# Mutating an antibody against bacterial transaldolase

Target, bacterial transaldolase: MPSPELDRLWGRGHNITAILTLDQVGAVAQAVRNGPASVVSVFAGRIADTGLDPVPIMSEALDILATAPLAELLWASPREVLNIYQADAIGCHIITATNDIIRKLSLSGKDLADYSLETVQMFYDDADRAGYKL

Starting antibody Fv, with heavy (H:) and light (L:) chains each numbered sequentially: VH: EVQLVQSGAEVKKPGESLKISCQAFGYISTDHFIEWIRQMPGQGLEWIGLILPYYSLPNYNENFKGQATLSADKSSSTAYLQWSSLKASDTAMYFCARRSDDLDLGKALDYWGQGTMVTVSS VL: DVVMTQTPLSLPVTPGEPASISCTSGQSFLNEYGLNHFHWYLQKPGQSPKLLIYKVSDRFSGVPDRFSGSGSGTDFTLKISRVEAEDVGVYFCSQKVNGRRTFGQGTKLEIK

Predicted complex (target, then binder):
């Protein structure tokens, strides 16, 4: 269902944001289908904050937006490096990456046994720096 | 029980148009994409396109864009495939199918119509 | 668009023997991070296609456990552990990518 809030968002330019539901994606797709290139931002991180898996929802959003060929889906509010791989795997067009997530990209593919050992060493170093005897 | 019932077989001449119906039963038809597939005699399956009925939002295979038109009537739970200016090579069985939700069956086509045979003869 | 290649295209089988059908996608659409939109359909003679295996390996309702699917990346396999006469028909692999669906060419399974 179209809403007044959705109509106002569309009227303010090519970027439509704060989308959380598939009904909203559908209304946006209908509104922009014959319009200029648009970026449709779905707050996948906020969806995840409610305890729902955002991946199937974002995948459904892609199918809906495919009916509006000049619209692109943006994965908003990623929380972890995994979200970049999830967005890529479903064919999401854009993901907003924070500096923290970009920094953590160096961890991609890291051996988990090595990472576990490094984490344990970090705990020992932190404890030693604070003066605790192990 | 989920069913998709298609309109009956048609015999057409080249240059005529076609309109096939696909009526949905046993589920809320506006909640699911309907996809259209054709199968030429002795051939495999060709995806024509899909429609989301609630918003009447179609997407097409590029090979059929300009020839196929997809529409839906929410009040009758019916989707339609229209085909303009038929050619003999458009002789085929035409199917509609329901797309499952991603969380359910991964967007598989879980229920298919019985097919509509369209013969285009010169 | 993604090209899906099935082998073999014709598969004569003696009843009670196993069968295997391969499907290779020209583009990987699934990995451990995403959703798998790869499925198998069976079209028995004179019928519409019907869903057989969804999400690579999950049997649809009513499908016997002699059918199994496997694969990842670009390579997928459907196996029938012991072929029965009712298994005759054309098997299609299918993938959905970027809002578009594609099918393999089909594998016609016949009893020898």
């Amino acid at each position: 269902m179209p809403s007044p809030e959705l109509d106002r968002l569309w009227g303010r330019g090519h970027n439509i944001t704060a989308i959380l539901t598939l009904d909203q994606v559908g209304a946006v797709a209908q509104a922009v289908r014959n319009g200029p290139a648009s970026v449709v931002s779905v707050f996948a991180g906020r969806i995840a904050d409610t305890g729902l898996d955002p991946v199937p929802i974002m995948s459904e959003a892609l199918d809906i937006l495919a009916t509006a060929p000049l619209a692109e889906l943006l994965w908003a509010s990623p929380r972890e490096v995994l979200n970049i791989y999830q967005a890529d795997a479903i064919g999401c067009h854009i993901i907003t990456a924070t500096n923290d997530i970009i920094r953590k990209l160096s961890l991609s593919g890291k051996d988990l046994a090595d990472y576990s050992l490094e984490t344990v060493q970090m705990f020992y170093d932190d404890a030693d720096r604070a003066g605790y005897k192990l | 029980e989920v069913q998709l019932v298609q309109s009956g077989a048609e015999v057409k001449k080249p240059g005529e148009s076609l309109k096939i119906s696909c009526q949905a039963f046993g589920y809320i038809s506006t909640d699911h994409f309907i996809e259209w597939i054709r199968q030429m005699p002795g051939q495999g399956l060709e995806w024509i396109g899909l429609i989301l009925p609630y918003y009447s939002l179609p997407n097409y295979n590029e090979n059929f864009k300009g020839q196929a038109t997809l529409s839906a009537d929410k009040s009758s739970s019916t989707a339609y495939l229209q085909w303009s200016s038929l050619k003999a090579s458009d002789t085929a069985m035409y199917f509609c199918a329901r797309r499952s939700d991603d969380l359910d069956l991964g967007k598989a086509l879980d229920y298919w119509g019985q097919g509509t045979m369209v013969t285009v003869s010169s | 668009d993604v090209v899906m290649t099935q082998t073999p295209l014709s598969l004569p089988v003696t009843p009670g023997e196993p069968a295997s059908i391969s499907c290779t996608s020209g583009q990987s659409f699934l990995n451990e991070y995403g959703l798998n939109h790869f499925h198998w359909y069976l079209q028995k003679p004179g019928q519409s296609p019907k869903l057989l295996i969804y999400k690579v390996s999950d049997r649809f309702s009513g499908v016997p456990d002699r059918f199994s699917g496997s694969g990842s990346g670009t390579d997928f396999t459907l196996k029938i552990s012991r072929v029965e006469a009712e298994d005759v028909g054309v098997y299609f692999c299918s993938q959905k990518v970027n809002g578009r669906r594609t099918f393999g060419q089909g594998t016609k399974l016949e009893i020898k």

The structures and binding outcomes described here are computational estimates, and none has been measured.

## The heavy-chain CDR2 and light-chain CDR1 loops

What does H:L57P do to a leucine in CDR-H2 that rests against Ala29, Gln30 and Thr67 of the target?

Result: The design ranks far lower than the starting antibody, which remains the baseline. No reliable bound arrangement emerges, so there are no new contacts to read. Leucine spans two helical stretches of the target, and proline probably lacks that reach. Its ring also restricts the backbone, which may distort the loop.

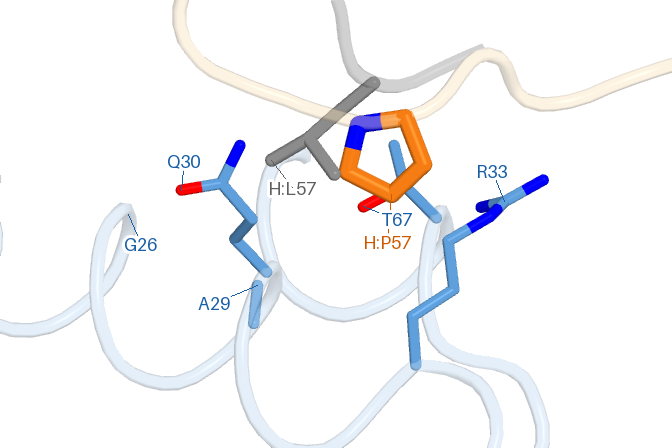
H:L57P is laid onto the earlier design's pose, with the old side chain in gray, the new one in orange and target Gly26, Ala29, Gln30, Arg33 and Thr67 in blue. The close-ups each come from a single predicted structure, whose polar contacts are dashed; a bond that most other predictions lack is treated as absent in the text.

In CDR-L1, L:His37 only grazes target Ser59. How does L:H37P fare?

Result: It is predicted to weaken binding and is not kept. The antibody's placement on the target becomes uncertain. With so little direct contact to lose, the likelier cost is structural: proline has no backbone amide hydrogen to donate and could disturb the base of the loop.

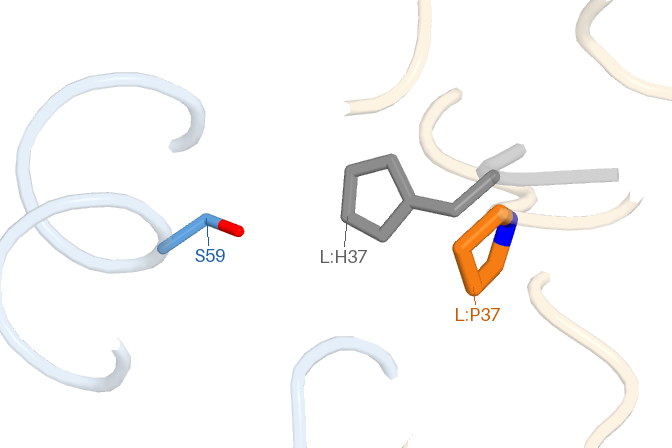
L:H37P is shown beside target Ser59.

Nearby, L:Leu35 lies against target Val55 and Pro56. What happens when L:L35W gives it a larger, aromatic side chain?

Result: Affinity is expected to fall sharply, so leucine stays. The tryptophan design has no dependable pose. Both residues are hydrophobic, but a broad, rigid indole may not fit where leucine meets these small nonpolar side chains.

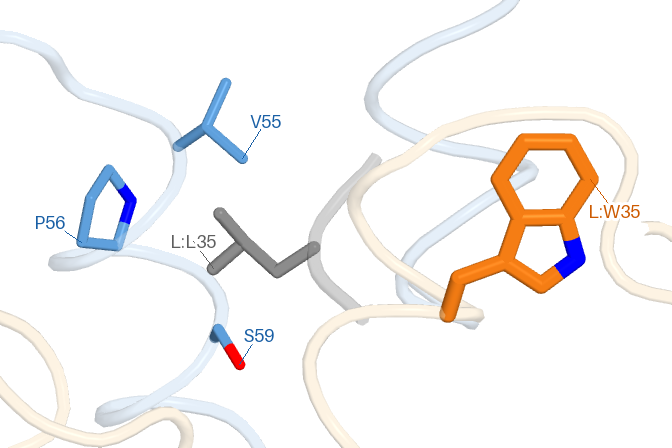
L:L35W is overlaid on the earlier design's pose near target Val55, Pro56 and Ser59.

H:Tyr55 in CDR-H2 covers target Gly26, Ala27 and Gln30. Its side chain hydrogen-bonds to the backbone of target Asp23, and its own backbone bonds to Gln30. What is the effect of H:Y55G?

Result: This design ranks far below the baseline and is set aside. It cannot be placed on the target with confidence. The small Gly26 and Ala27 probably leave a shallow patch of helix on which a ring can lie, and glycine would uncover that patch while making the antibody loop more flexible.

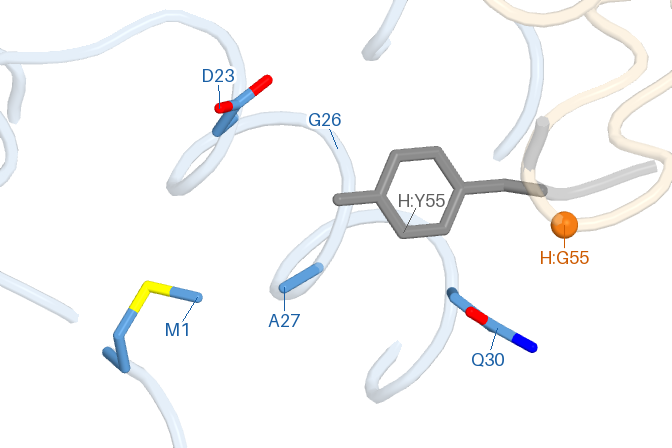
H:Y55G appears with target Met1, Asp23, Gly26, Ala27 and Gln30.

## Heavy-chain side chains facing the target helices

H:Phe33 in CDR-H1 sits against target Asp63 and Ile64. How does the interface respond to the hydroxyl added by H:F33Y?

Result: Binding is predicted to weaken greatly, and the mutation is dropped. The modelled complex is too uncertain to show where the hydroxyl goes. One plausible explanation is that the ring occupies a snug space, where an extra polar group would be crowded or buried without a partner.

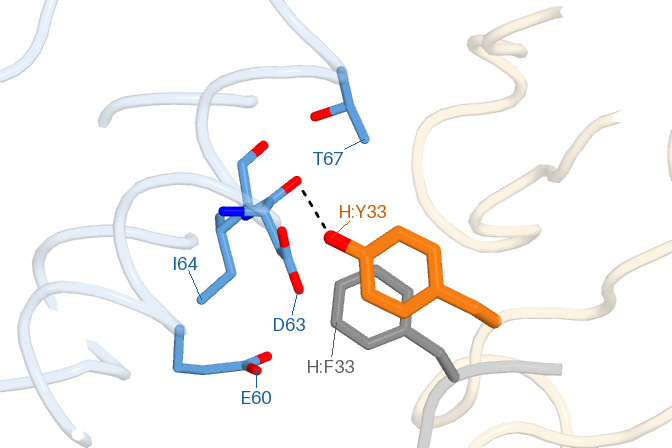
H:F33Y is shown among target Glu60, Asp63, Ile64 and Thr67.

What about H:F33R, which replaces the same ring, next to target Asp63 and Ile64, with a positively charged side chain?

Result: It also ranks far lower, leaving phenylalanine in place. No convincing binding mode appears, despite the acidic residue nearby. Taken with the tyrosine design, this suggests that the position depends on the size and nonpolar face of phenylalanine, and that an opposite charge cannot stand in for them.

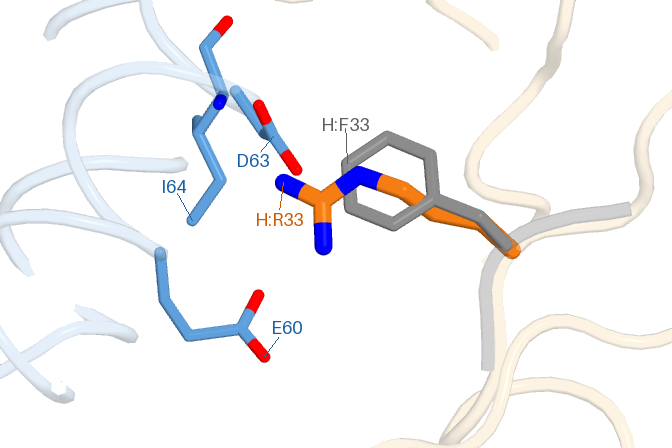
H:F33R is laid onto the earlier design's pose beside target Glu60, Asp63 and Ile64.

H:Y55N puts a short amide in place of the tyrosine that covers target Gly26, Ala27 and Gln30 and forms hydrogen bonds with Asp23 and Gln30. Where does it rank?

Result: The design ranks lower, and the baseline is unchanged. Its pose is unreliable. Asparagine can form hydrogen bonds, but it probably cannot match the reach or surface of the ring. The contacts do not explain why the loss is milder than with glycine.

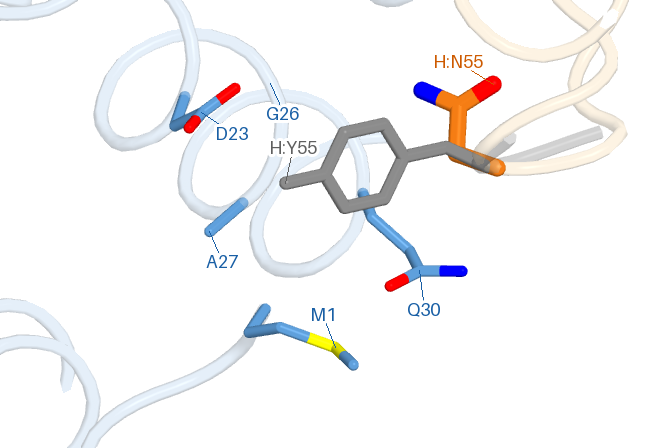
H:Y55N is superimposed on the earlier design's pose with target Met1, Asp23, Gly26, Ala27 and Gln30.

H:Leu52 in CDR-H2 makes a nonpolar contact with target Ile64. What follows from H:L52F?

Result: A large reduction in affinity is expected, so leucine is retained. The prediction does not settle on a trustworthy complex. Because H:Phe33 also leans on target Ile64, another ring may overcrowd this part of the interface.

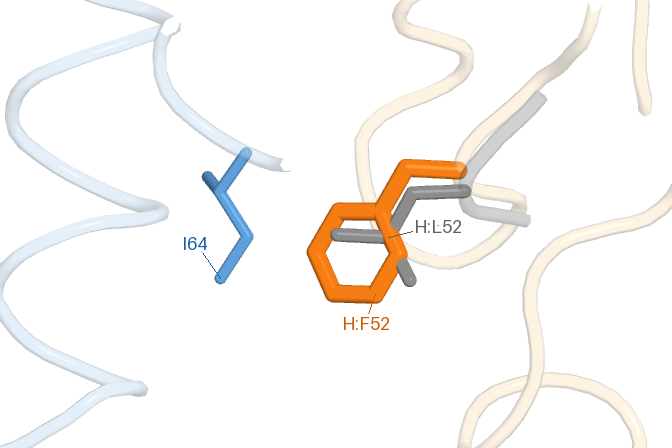
H:L52F is shown next to target Ile64.

## The rim and the surface around target Asp23

L:Phe29 in CDR-L1 makes only glancing contact with target Ala89. What does L:F29L change?

Result: The design ranks higher and becomes the baseline. L:Leu29 has no persistent contact with the target, so direct contacts do not account for the gain. The smaller side chain might alter how the loop settles and presents L:Tyr33 and L:Leu35, though that is conjecture.

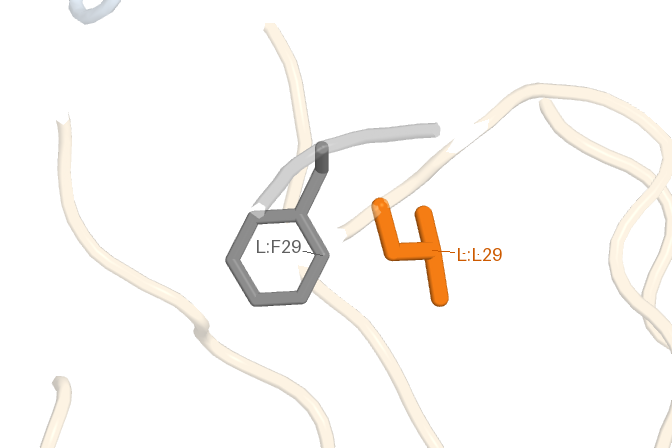
L:F29L is shown with the old binder laid onto the new pose and no target residue close enough to draw.

With L:F29L in place, H:Tyr55 still lies over target Gly26, Ala27 and Gln30 and bonds to the backbone of Asp23. How does H:Y55A compare?

Result: Alanine is predicted to weaken binding severely and is not adopted. No well-defined pose is found. Alanine lacks the unusual backbone freedom of glycine, so the missing tyrosine side chain now looks a better explanation for both losses than loop flexibility alone.

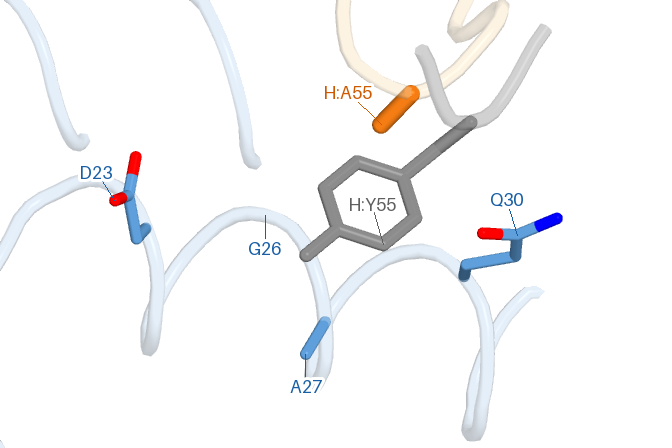
H:Y55A appears beside target Asp23, Gly26, Ala27 and Gln30.

H:Asp104 in CDR-H3 has no lasting contact with the target. What comes of H:D104Y?

Result: The mutation is expected to enhance affinity, and it joins L:F29L in the baseline. H:Tyr104 now rests against target Pro56. Aromatic rings often pair well with proline, and this one likely extends the interface over surface that the short, charged aspartate leaves unused.

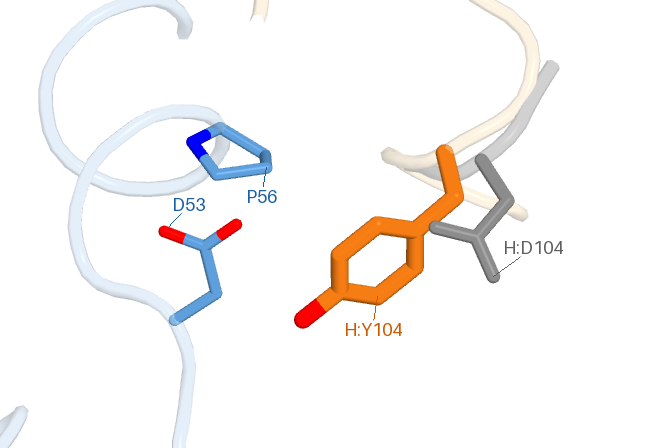
H:D104Y is shown with target Asp53 and Pro56.

In this baseline, H:Tyr55 touches target Gly26, Ala27 and Gln30 without its earlier hydrogen bonds. What if H:Y55I puts a branched, nonpolar side chain there?

Result: The design ranks far lower, so tyrosine stays. Its position on the target is again unresolved. Hydrophobic character alone seems insufficient. Glycine, asparagine, alanine and isoleucine all lack the flat ring and the hydroxyl at its tip, and these designs cannot separate the value of one from the other.

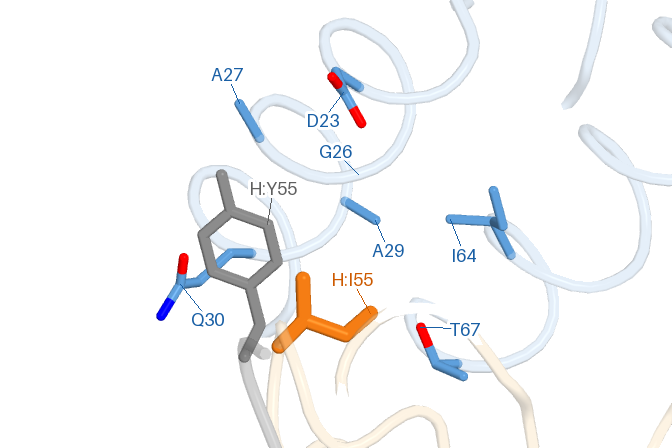
H:Y55I is drawn among target Asp23, Gly26, Ala27, Ala29, Gln30, Ile64 and Thr67.

H:Asp31 in CDR-H1 lies near target Asp23, which is also negatively charged. What is the effect of H:D31R?

Result: Binding is predicted to strengthen, and the mutation is carried into the baseline. H:Arg31 forms a salt bridge with target Asp23. H:Tyr55 regains its hydrogen bonds to the Asp23 backbone and to Gln30, while H:Leu57 gains contact with target Gly26 and loses it with Arg33. Turning repulsion into attraction is the likely cause, perhaps helped by better seating of CDR-H2.

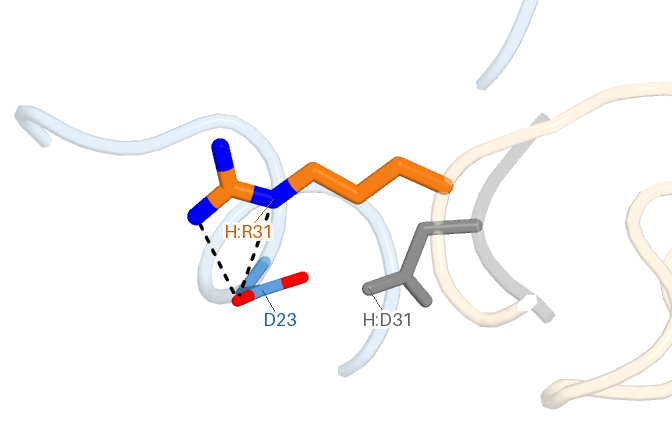
H:D31R is shown beside target Asp23.

## CDR-H3 beside target Pro56

H:Tyr104 now lies against both Asp53 and Pro56 of the target. How does H:Y104N fare?

Result: It ranks about the same, and the baseline keeps tyrosine. H:Asn104 makes no consistent target contact, so the ring's packing appears dispensable in this design. That qualifies the earlier reading of H:D104Y. Tyrosine and asparagine both remove a negative charge near an acidic surface that includes target Asp53, and this may matter more than the contact with Pro56.

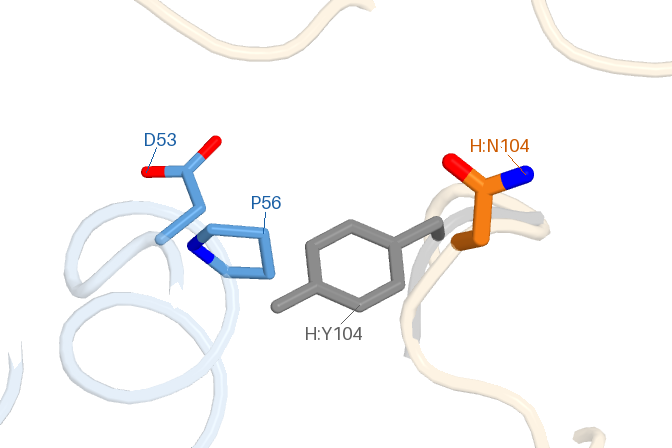
H:Y104N appears with target Asp53 and Pro56.

## The whole interface

The best design carries L:F29L + H:D104Y + H:D31R. It ranks far higher than the starting antibody, and its interface is predicted with confidence.

Its sequence: VH: EVQLVQSGAEVKKPGESLKISCQAFGYISTRHFIEWIRQMPGQGLEWIGLILPYYSLPNYNENFKGQATLSADKSSSTAYLQWSSLKASDTAMYFCARRSDDLYLGKALDYWGQGTMVTVSS VL: DVVMTQTPLSLPVTPGEPASISCTSGQSLLNEYGLNHFHWYLQKPGQSPKLLIYKVSDRFSGVPDRFSGSGSGTDFTLKISRVEAEDVGVYFCSQKVNGRRTFGQGTKLEIK

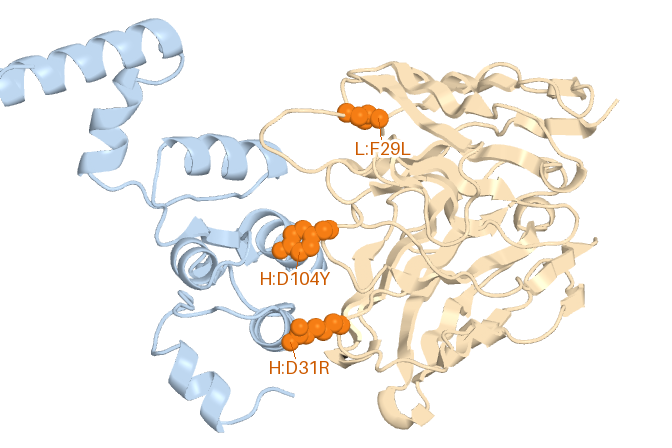
The whole final complex shows the target in pale blue, the binder in pale orange and the side chains changed by L:F29L + H:D104Y + H:D31R as orange spheres.

What does this target want from a binder?

The predictions favor closely fitted aromatic and nonpolar side chains against its helices. H:Tyr55 covers target Gly26, Ala27 and Gln30, H:Phe33 and H:Leu52 meet Ile64, and H:Leu57 reaches from Ala29 to Thr67. On the light chain, L:Leu35 suits target Val55 and Pro56, while the untested L:Tyr33 lies against Leu82, Tyr85 and Gln86.

They also favor positive charge facing the target's acidic residues, most clearly H:Arg31 opposite Asp23. In the modelled complex, H:Arg99 pairs with target Glu60 and Asp63, and H:Lys107 and L:Lys96 also pair with Asp63, although no mutation probes these. A neutral residue, tyrosine or asparagine, serves at H:104, and leucine is preferred to phenylalanine at L:29 for reasons that remain unclear.

The predictions argue against aspartate at H:31 or H:104, proline at H:57 or L:37, and bulky rings in place of H:Leu52 or L:Leu35. They likewise disfavor adding a hydroxyl or positive charge at H:Phe33, or trading H:Tyr55 for a smaller, nonaromatic residue.